# A minibinder interface on a Propionivibrio DUF3293 protein

A tyrosine marks this site on the DUF3293 domain-containing protein from Propionivibrio, sitting on a strand beside a helix that carries both glutamates and hydrophobic side chains. The binder is a 72-residue miniprotein. All structures and binding outcomes here come from computer prediction rather than measurement.

Target sequence: MKTNVLDASFRATSYQVETSDGVFRLRIGEMHPEFDNFLRRLELSCWGVITAYNPGRVLREEDNAERQIRLLERIEELGWPHFPACNIADDDLWPVEPGYLLLQVREMAVCHLAAEFDQSACVCGDTGAAPRLVWI

Starting binder sequence: MKITERSRERIKEKAREKGRELSDEEVEEILEEAMKRSNFSRLHSLGFSLAFRVKDDKGRIRLVQTWVEFAN

Folding the sequences together gives this model.
Amino acid sequence: MKTNVLDASFRATSYQVETSDGVFRLRIGEMHPEFDNFLRRLELSCWGVITAYNPGRVLREEDNAERQIRLLERIEELGWPHFPACNIADDDLWPVEPGYLLLQVREMAVCHLAAEFDQSACVCGDTGAAPRLVWI
Amino acid sequence: MKITERSRERIKEKAREKGRELSDEEVEEILEEAMKRSNFSRLHSLGFSLAFRVKDDKGRIRLVQTWVEFAN
Repeated sequence: MKTNVLDASFRATSYQVETSDGVFRLRIGEMHPEFDNFLRRLELSCWGVITAYNPGRVLREEDNAERQIRLLERIEELGWPHFPACNIADDDLWPVEPGYLLLQVREMAVCHLAAEFDQSACVCGDTGAAPRLVWI
Repeated sequence: MKITERSRERIKEKAREKGRELSDEEVEEILEEAMKRSNFSRLHSLGFSLAFRVKDDKGRIRLVQTWVEFAN
């Protein structure tokens, strides 16, 4: 069904985060020990990964770029700690989508921001747990 | 705060990957504008996220996004 196809697509994706401790490739449902250590070292309890690209349909790169810059501006206004990220689909024909790792931001707040940019889902996690897919 | 030379080189590399060659002066202007942001957090003591638009060699708008590190 449409939800199952979208769910599979989001799960068939690596969520690459580019932090001060290095680059980690996260997968929904899979613990990443080194990323978990990074979270614990910084005493962080929760996080999310978000993009402004391609809300519900594929947009032109110019429009996506403008949306991503507005997303960064919103994150800065909110004062949320963040690092660059990108979504890398297992299907290498799908273009890489830039994004942001948000730190110490609870699921509800991540989802609210993702909804502001018309996203269908986002990735969230709690320290000690595997990344989870959250439908908006 | 002082930006590492590695970060300045990375900005040029990321822009070049998008079809744009930036001069040293353009890199400095981009960094100056980004550093006017008033978002302070513990993580900003290490660096910050940078995103900006460039025109590629065909006149198309492209996004450049990278991490920038402070030298201290």

At the start, the binder's first strand lies against the target helix, with Ser49 on target Leu72 and Arg53 on target Ala65 and Ile69. On its second strand, Leu63 nestles among target Tyr53, Ala65, Gln68, Ile69 and Pro98, and Trp67 covers target Phe83 and Pro84. Between them, binder Gln65 hydrogen-bonds to the target's Tyr100 and its neighbours. Binder Leu43 reaches from a loop to target Pro81.

Every swap is in the binder, and each candidate is built on and compared with the baseline, the best design up to that point.

## The strands against the target helix

With Ala51→Leu in the first strand, predicted affinity for the target is maintained. The alanine only grazes target Ile69, Leu72 and Tyr100, whereas leucine rests against target Gln68, Ile69 and Leu72. Elsewhere, hydrogen bonds to target Glu18 appear while contacts with target Glu62, Pro98 and Gly99 drop away, so gains and losses may cancel. The baseline keeps alanine.

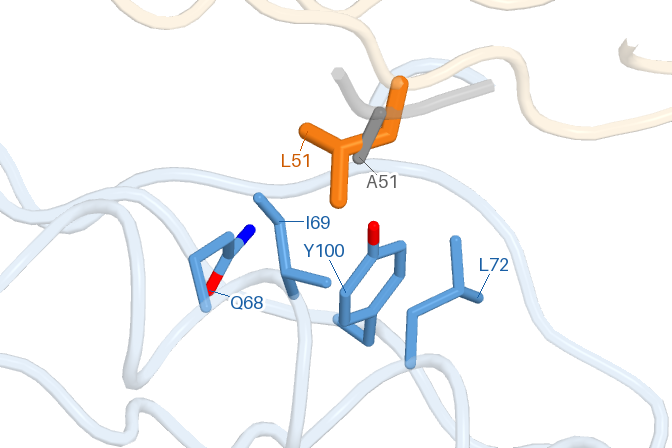
Ala51→Leu, with the old side chain in gray, the new one in orange, and target Gln68, Ile69, Leu72 and Tyr100 in blue. Dashes in these pictures mark polar contacts in a single prediction; the discussion ignores those that don't recur across predictions.

In silico, the combination of Ser41→Thr, Ala51→Val, Arg53→Lys and Gln65→Leu should lower affinity for the target. This candidate cannot be placed reliably, so its contacts are unknown. In the baseline, binder Gln65 hydrogen-bonds to target Gln68 and Tyr100 and to the backbone of target Ala85 and Gly99. A leucine side chain can make none of these bonds, which is a plausible cause, although the swaps are not tested separately.

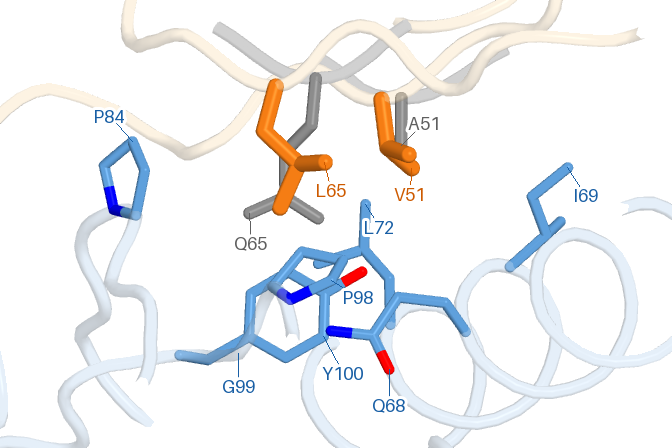
Gln65→Leu and Ala51→Val, with target Gln68, Ile69, Leu72, Gly99 and Tyr100.

## The loop and the start of the first strand

The computed verdict on Arg42→Leu is unchanged binding. Neither side chain makes a lasting contact with the target from this loop position, so the added hydrophobic surface apparently has nothing to rest on. Arginine stays.

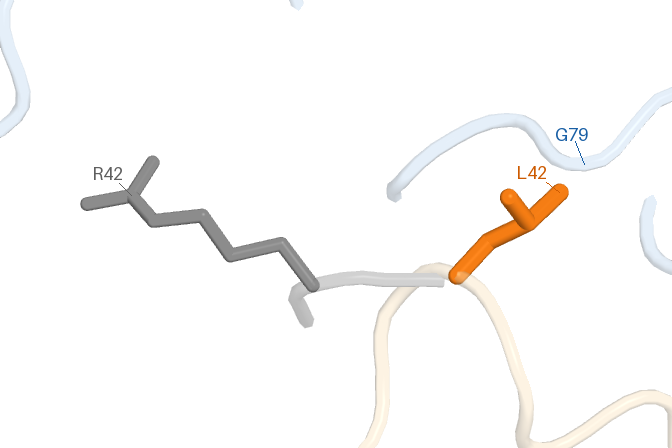
Arg42→Leu near target Gly79, with the old binder laid onto the new pose.

Per the model, Ser38→His probably boosts affinity for the target. The serine, early in the same loop, has no stable partner, while histidine forms a hydrogen bond to Glu76 on the target helix. Its longer side chain likely carries a donor within reach of the carboxylate. His38 joins the baseline.

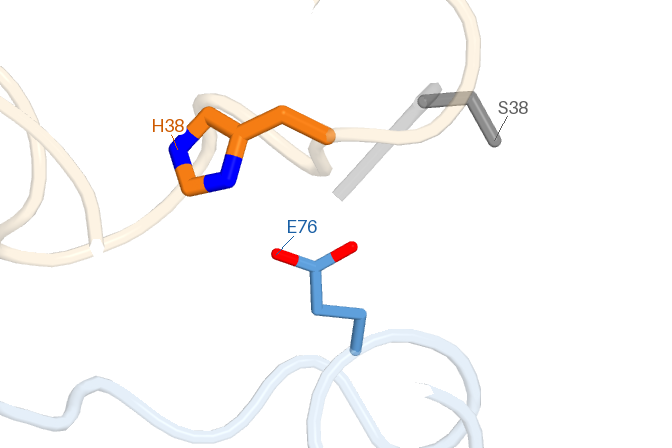
Ser38→His and target Glu76, with the old binder superposed on the new pose.

Relative to the baseline, combining Arg42→Ser, Ser49→Phe, Phe52→Ala and Arg53→Glu makes the modelled interaction far weaker, and no dependable pose emerges. Beforehand, binder Ser49 sits against target Tyr100, binder Phe52 skims target Ile69, and binder Arg53 forms a salt bridge with target Glu66. Bulk at position 49 could crowd the interface and an acid at 53 could repel the target glutamate, but this candidate cannot distinguish the causes.

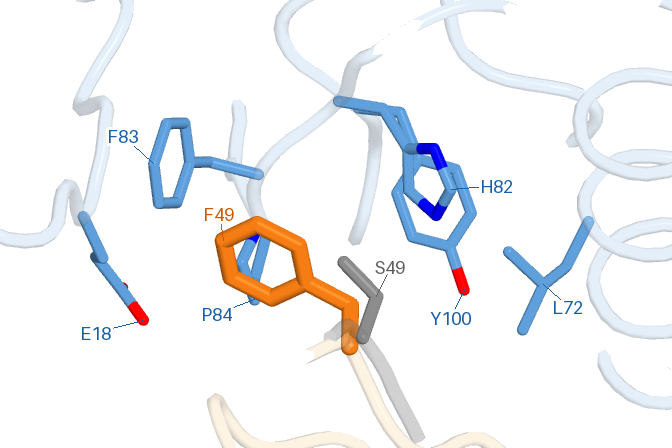
Ser49→Phe with the candidate laid onto the earlier pose, among target Glu18, Leu72, His82, Phe83, Pro84 and Tyr100.

Given Ser49→Phe alone, the candidate is expected to fall far short of the baseline in binding the target. The serine's contact with target Tyr100 gives way to a complex with no trustworthy arrangement. This first-strand swap is therefore enough for a large predicted loss, probably because an aromatic ring does not fit where the serine lies.

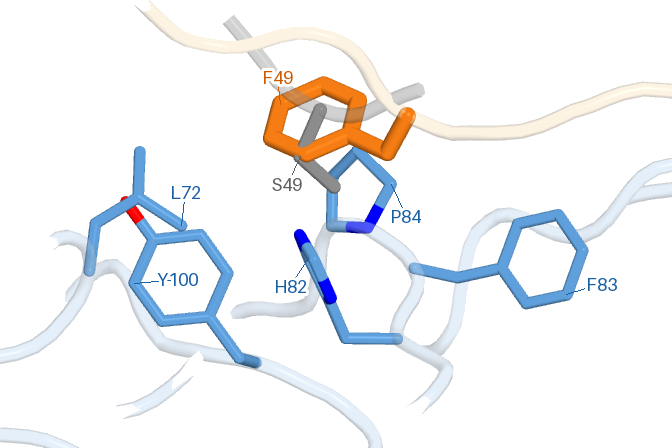
Ser49→Phe beside target Leu72, His82, Phe83, Pro84 and Tyr100.

The His44→Asp candidate's predicted affinity holds level. In the baseline, this loop histidine leans on target Pro81 and His82 and hydrogen-bonds to the latter's backbone. Aspartate keeps none of those contacts, which suggests that they contribute little. The swap is not carried forward.

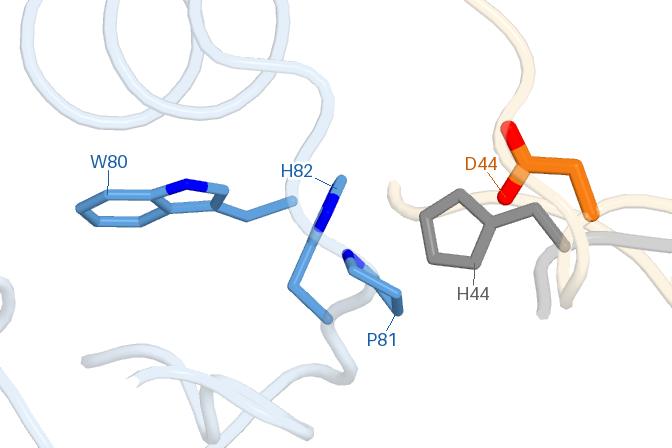
His44→Asp with target Trp80, Pro81 and His82.

In silico, Leu43→Phe should not alter affinity for the target. The loop leucine touches target Pro81 and Leu103, and phenylalanine retains only the proline. A larger hydrophobic group seems to offer no advantage here, and the baseline keeps leucine.

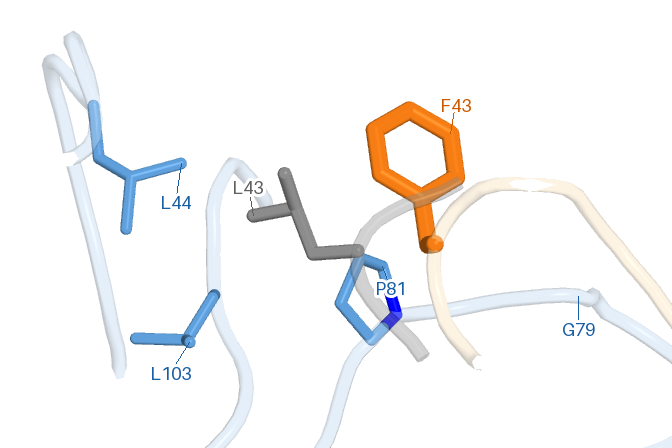
Leu43→Phe with target Leu44, Gly79, Pro81 and Leu103.

For Ser49→Asn, the predicted verdict is greatly reduced binding. Where serine lies against target Tyr100, asparagine leaves the binder without a reliable placement. Asparagine is polar and only moderately larger than serine, so this result and the phenylalanine one together point to a limit on size or shape that polarity does not relieve.

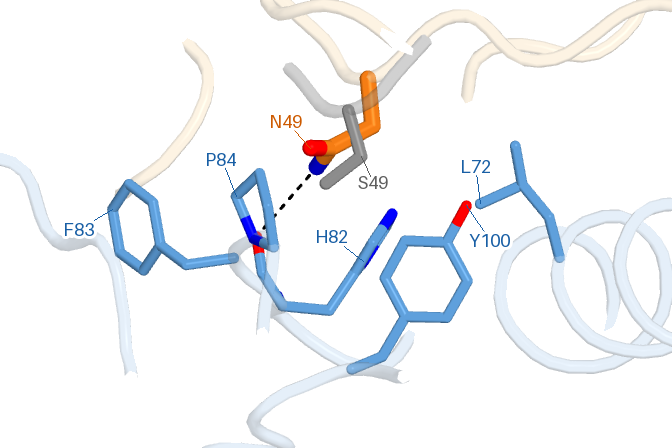
Ser49→Asn among target Leu72, His82, Phe83, Pro84 and Tyr100.

## The flanks of the site and the binder's N-terminus

With Arg37→Met in the binder's second helix, the candidate is expected to equal the baseline in binding. Arginine just brushes target Glu76, while methionine lies along target Leu72, Glu73 and Glu76. The new packing may merely compensate for removing a positive charge beside an acidic surface. Arg37 is retained.

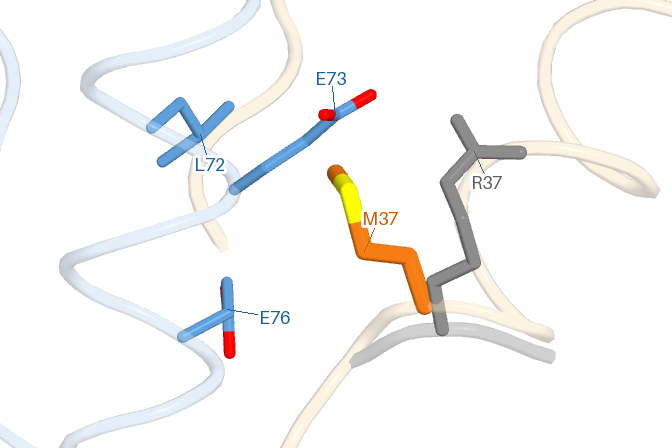
Arg37→Met with target Leu72, Glu73 and Glu76.

The Trp67→Tyr candidate's computed affinity for the target increases. Both rings cover target Phe83 and Pro84 from the second strand, and elsewhere binder His38 now presses against target Glu76. The smaller ring may let the binder seat itself better, but the local contacts do not explain the gain. Tyr67 enters the baseline.

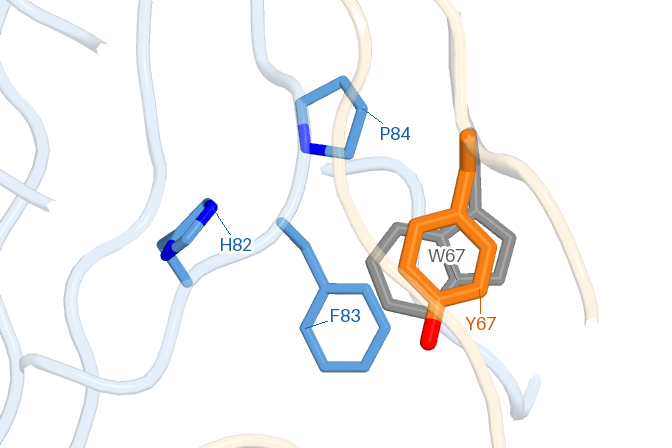
Trp67→Tyr with target His82, Phe83 and Pro84.

In silico, Thr4→Ser should leave affinity where it is. Neither residue engages the target from this N-terminal loop. Binder Leu43 picks up contacts with target Leu42 and Leu103 to no evident benefit, and threonine stays.

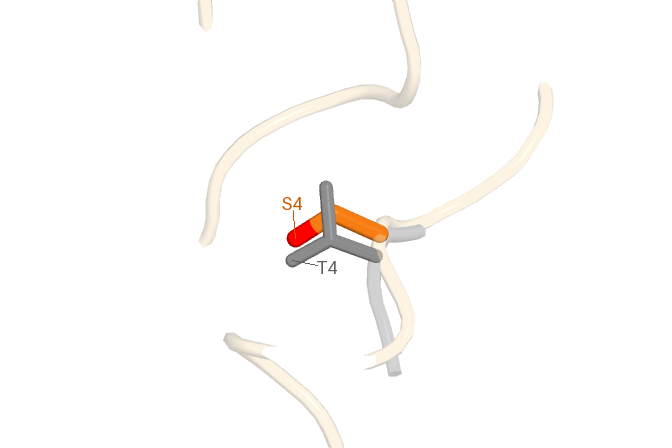
Thr4→Ser, with no target residue close enough to draw.

## The strand face and the binder's C-terminus

The modelled verdict on His38→Lys, Ser49→Glu, Phe52→Glu and Leu63→Met together is sharply reduced binding. There is no credible pose from which to read new contacts. The swaps replace the histidine bonded to target Glu76, the serine now lying against target Leu72, Pro84 and Tyr100, and the leucine seated by target Tyr53 and Pro98. They also bring new acids toward an acidic helix. Earlier single swaps make position 49 a suspect, though its share is unresolved.

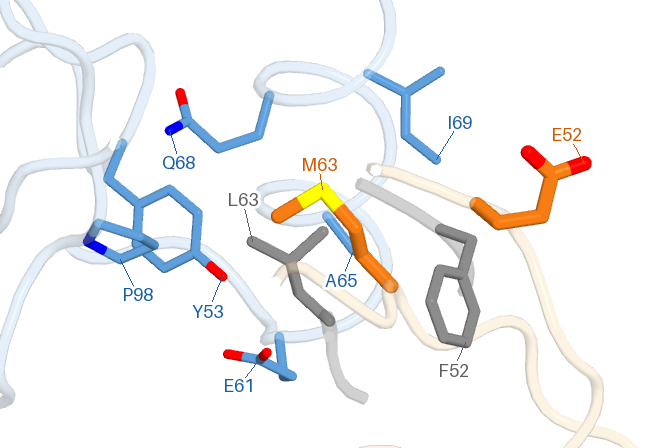
Leu63→Met and Phe52→Glu with target Tyr53, Glu61, Ala65, Gln68, Ile69 and Pro98.

Per the model, Arg53→Met probably does not alter affinity. In this baseline the first-strand arginine rests on target Ala65 and Ile69, and methionine keeps both while also touching target Glu66. Other contacts appear, including binder Tyr67 on target Ser20. A long side chain able to lie along the helix appears sufficient here even without a charge. The baseline keeps arginine.

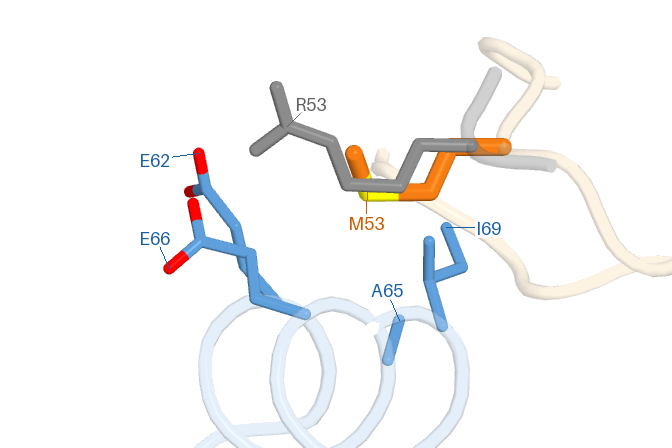
Arg53→Met with target Glu62, Ala65, Glu66 and Ile69.

Relative to the baseline, Ala51→Pro makes the predicted interaction stronger. Alanine's glancing contacts give way to firm packing on target Ile69 and Leu72. Nearby, binder Ser49 gains a hydrogen bond from its backbone to target His82 and another to the backbone of target Phe83, while binder Leu46 meets target Leu42.

Leucine at position 51 also adds packing, on an earlier baseline, without a predicted gain, so contact alone is an unlikely explanation. Proline often disrupts strands, but here its restricted backbone may hold the neighbouring segment in a shape that suits the target's strand. Pro51 is carried forward.

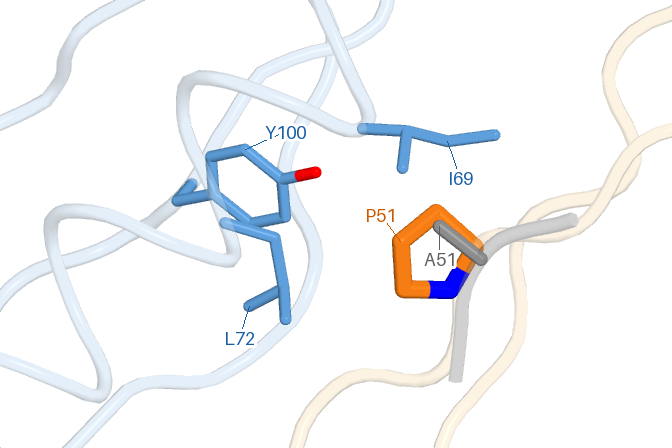
Ala51→Pro with target Ile69, Leu72 and Tyr100.

Given Asn72→Asp, the candidate is expected to match the baseline in binding. The binder's last residue has no persistent target contact as either amide or acid. Binder Gln65 stops packing against target Tyr100 at no apparent cost, and the swap is not adopted.

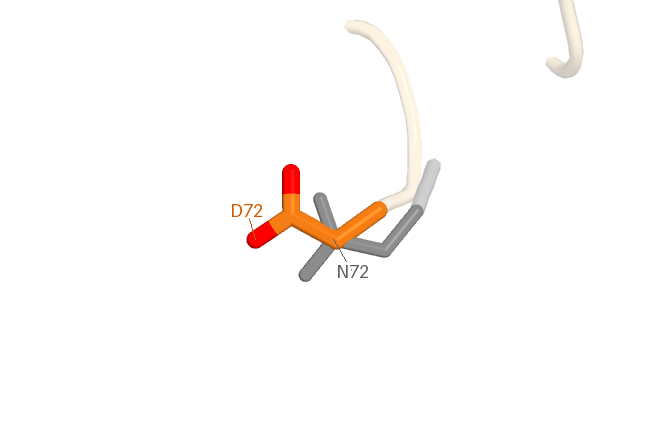
Asn72→Asp, with no target residue within drawing distance.

With Leu43→Phe, Ser49→Ile, Arg53→Glu and Ile61→Val, predicted affinity decreases steeply, and the binder's placement becomes uncertain. In the baseline, binder Ser49 hydrogen-bonds with target His82 and Phe83 and fits against target Phe83, Pro84 and Tyr100. Branched isoleucine lacks the hydroxyl and probably needs too much room. Reversing the charge at 53, or shortening binder Ile61 where it meets target Glu62, may also contribute. Only Leu43→Phe has been tried alone, with little effect.

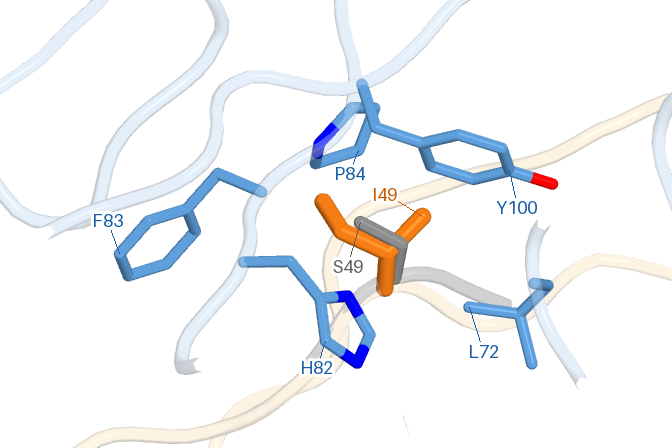
Ser49→Ile with the candidate laid onto the earlier pose, among target Leu72, His82, Phe83, Pro84 and Tyr100.

## The loop over target Pro81

In silico, Ser41→Lys, Leu43→Asn, His44→Lys and Ser45→Glu together should raise affinity for the target. The new side chains hardly engage it: Asn43 only grazes target Pro81, where leucine sat firmly, and the others have no steady partner. Elsewhere, binder Arg42 settles on target Gly79 and binder Arg53 forms a salt bridge with target Glu66, while binder Gln65 loses its hydrogen bond and packing with target Tyr100.

A more polar loop may suit these exposed positions and shift how the binder sits, but no individual swap can be credited. The whole set joins the baseline.

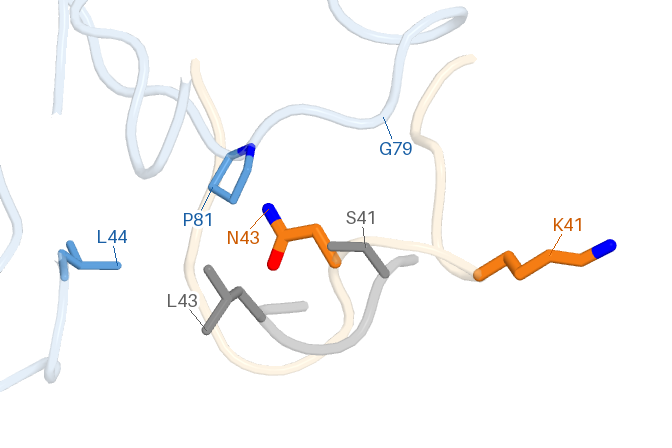
Leu43→Asn and Ser41→Lys with target Leu44, Gly79 and Pro81.

The computed verdict on Leu46→Ile is reduced binding. The loop leucine lies on target Leu42 and Pro81, whereas isoleucine keeps the proline and trades the leucine for target Phe83 and Leu103. Farther off, binder Arg53 loses its contact with target Ala65, as does binder Ile61 with target Glu62. Branching next to the backbone may redirect the loop and loosen the other end of the interface. Leucine stays.

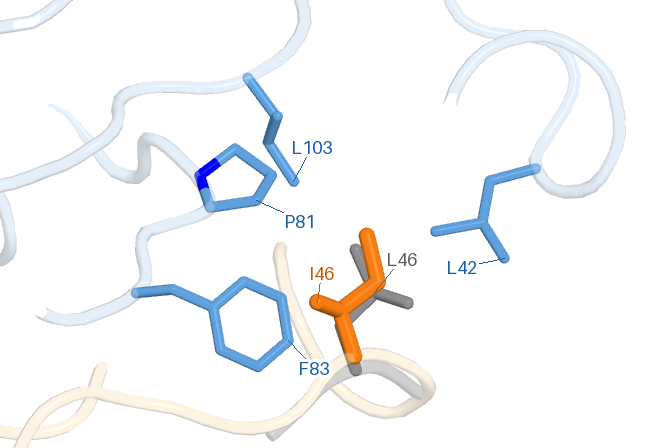
Leu46→Ile with target Leu42, Pro81, Phe83 and Leu103.

## The whole interface

The best design carries Ser38→His, Ser41→Lys, Leu43→Asn, His44→Lys, Ser45→Glu, Ala51→Pro and Trp67→Tyr. It is predicted to bind far better than the starting design, and its interface is modelled with confidence.

Final binder sequence: MKITERSRERIKEKAREKGRELSDEEVEEILEEAMKRHNFKRNKELGFSLPFRVKDDKGRIRLVQTYVEFAN

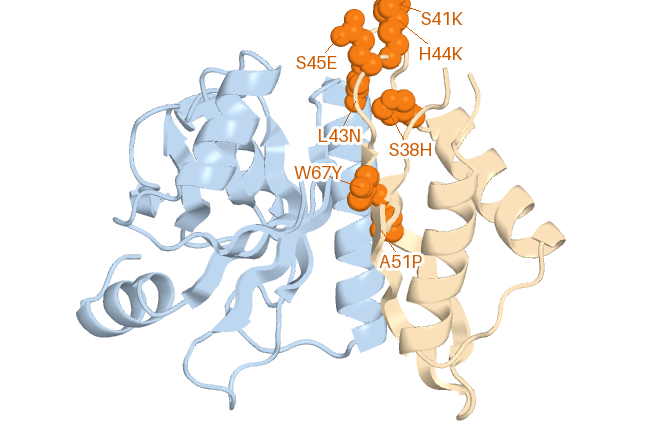
The final complex, with the target in pale blue, the binder in pale orange and the side chains that differ from the start as orange spheres.

On the binder's first strand, the predictions favor a small serine at 49, hydrogen-bonded to target His82 and Phe83 and tucked against target Tyr100. They favor proline at 51, on target Ile69 and Leu72, and accept either arginine or methionine at 53, where arginine can pair with target Glu66.

On the second strand, they prefer tyrosine to tryptophan at 67, over target Phe83 and Pro84. Binder Leu63 supplies hydrophobic packing by target Tyr53 and Pro98, and binder Gln65 supplies hydrogen bonds to target Gln68 and the backbone of target Gly99. Both look worth keeping, although neither is swapped alone.

In the binder's loop, the predictions favor histidine at 38 to reach target Glu76, leucine at 46 against target Leu42 and Pro81, and the polar set at 41, 43, 44 and 45 taken as a group. Swaps near either end of the chain make little predicted difference.

The clearest thing to avoid is a larger side chain at binder position 49, since every candidate with one is predicted to bind far worse. Isoleucine at 46 carries a smaller predicted penalty. Glutamate at 53 and leucine at 65 also warrant caution, though the evidence against them comes only from combined swaps.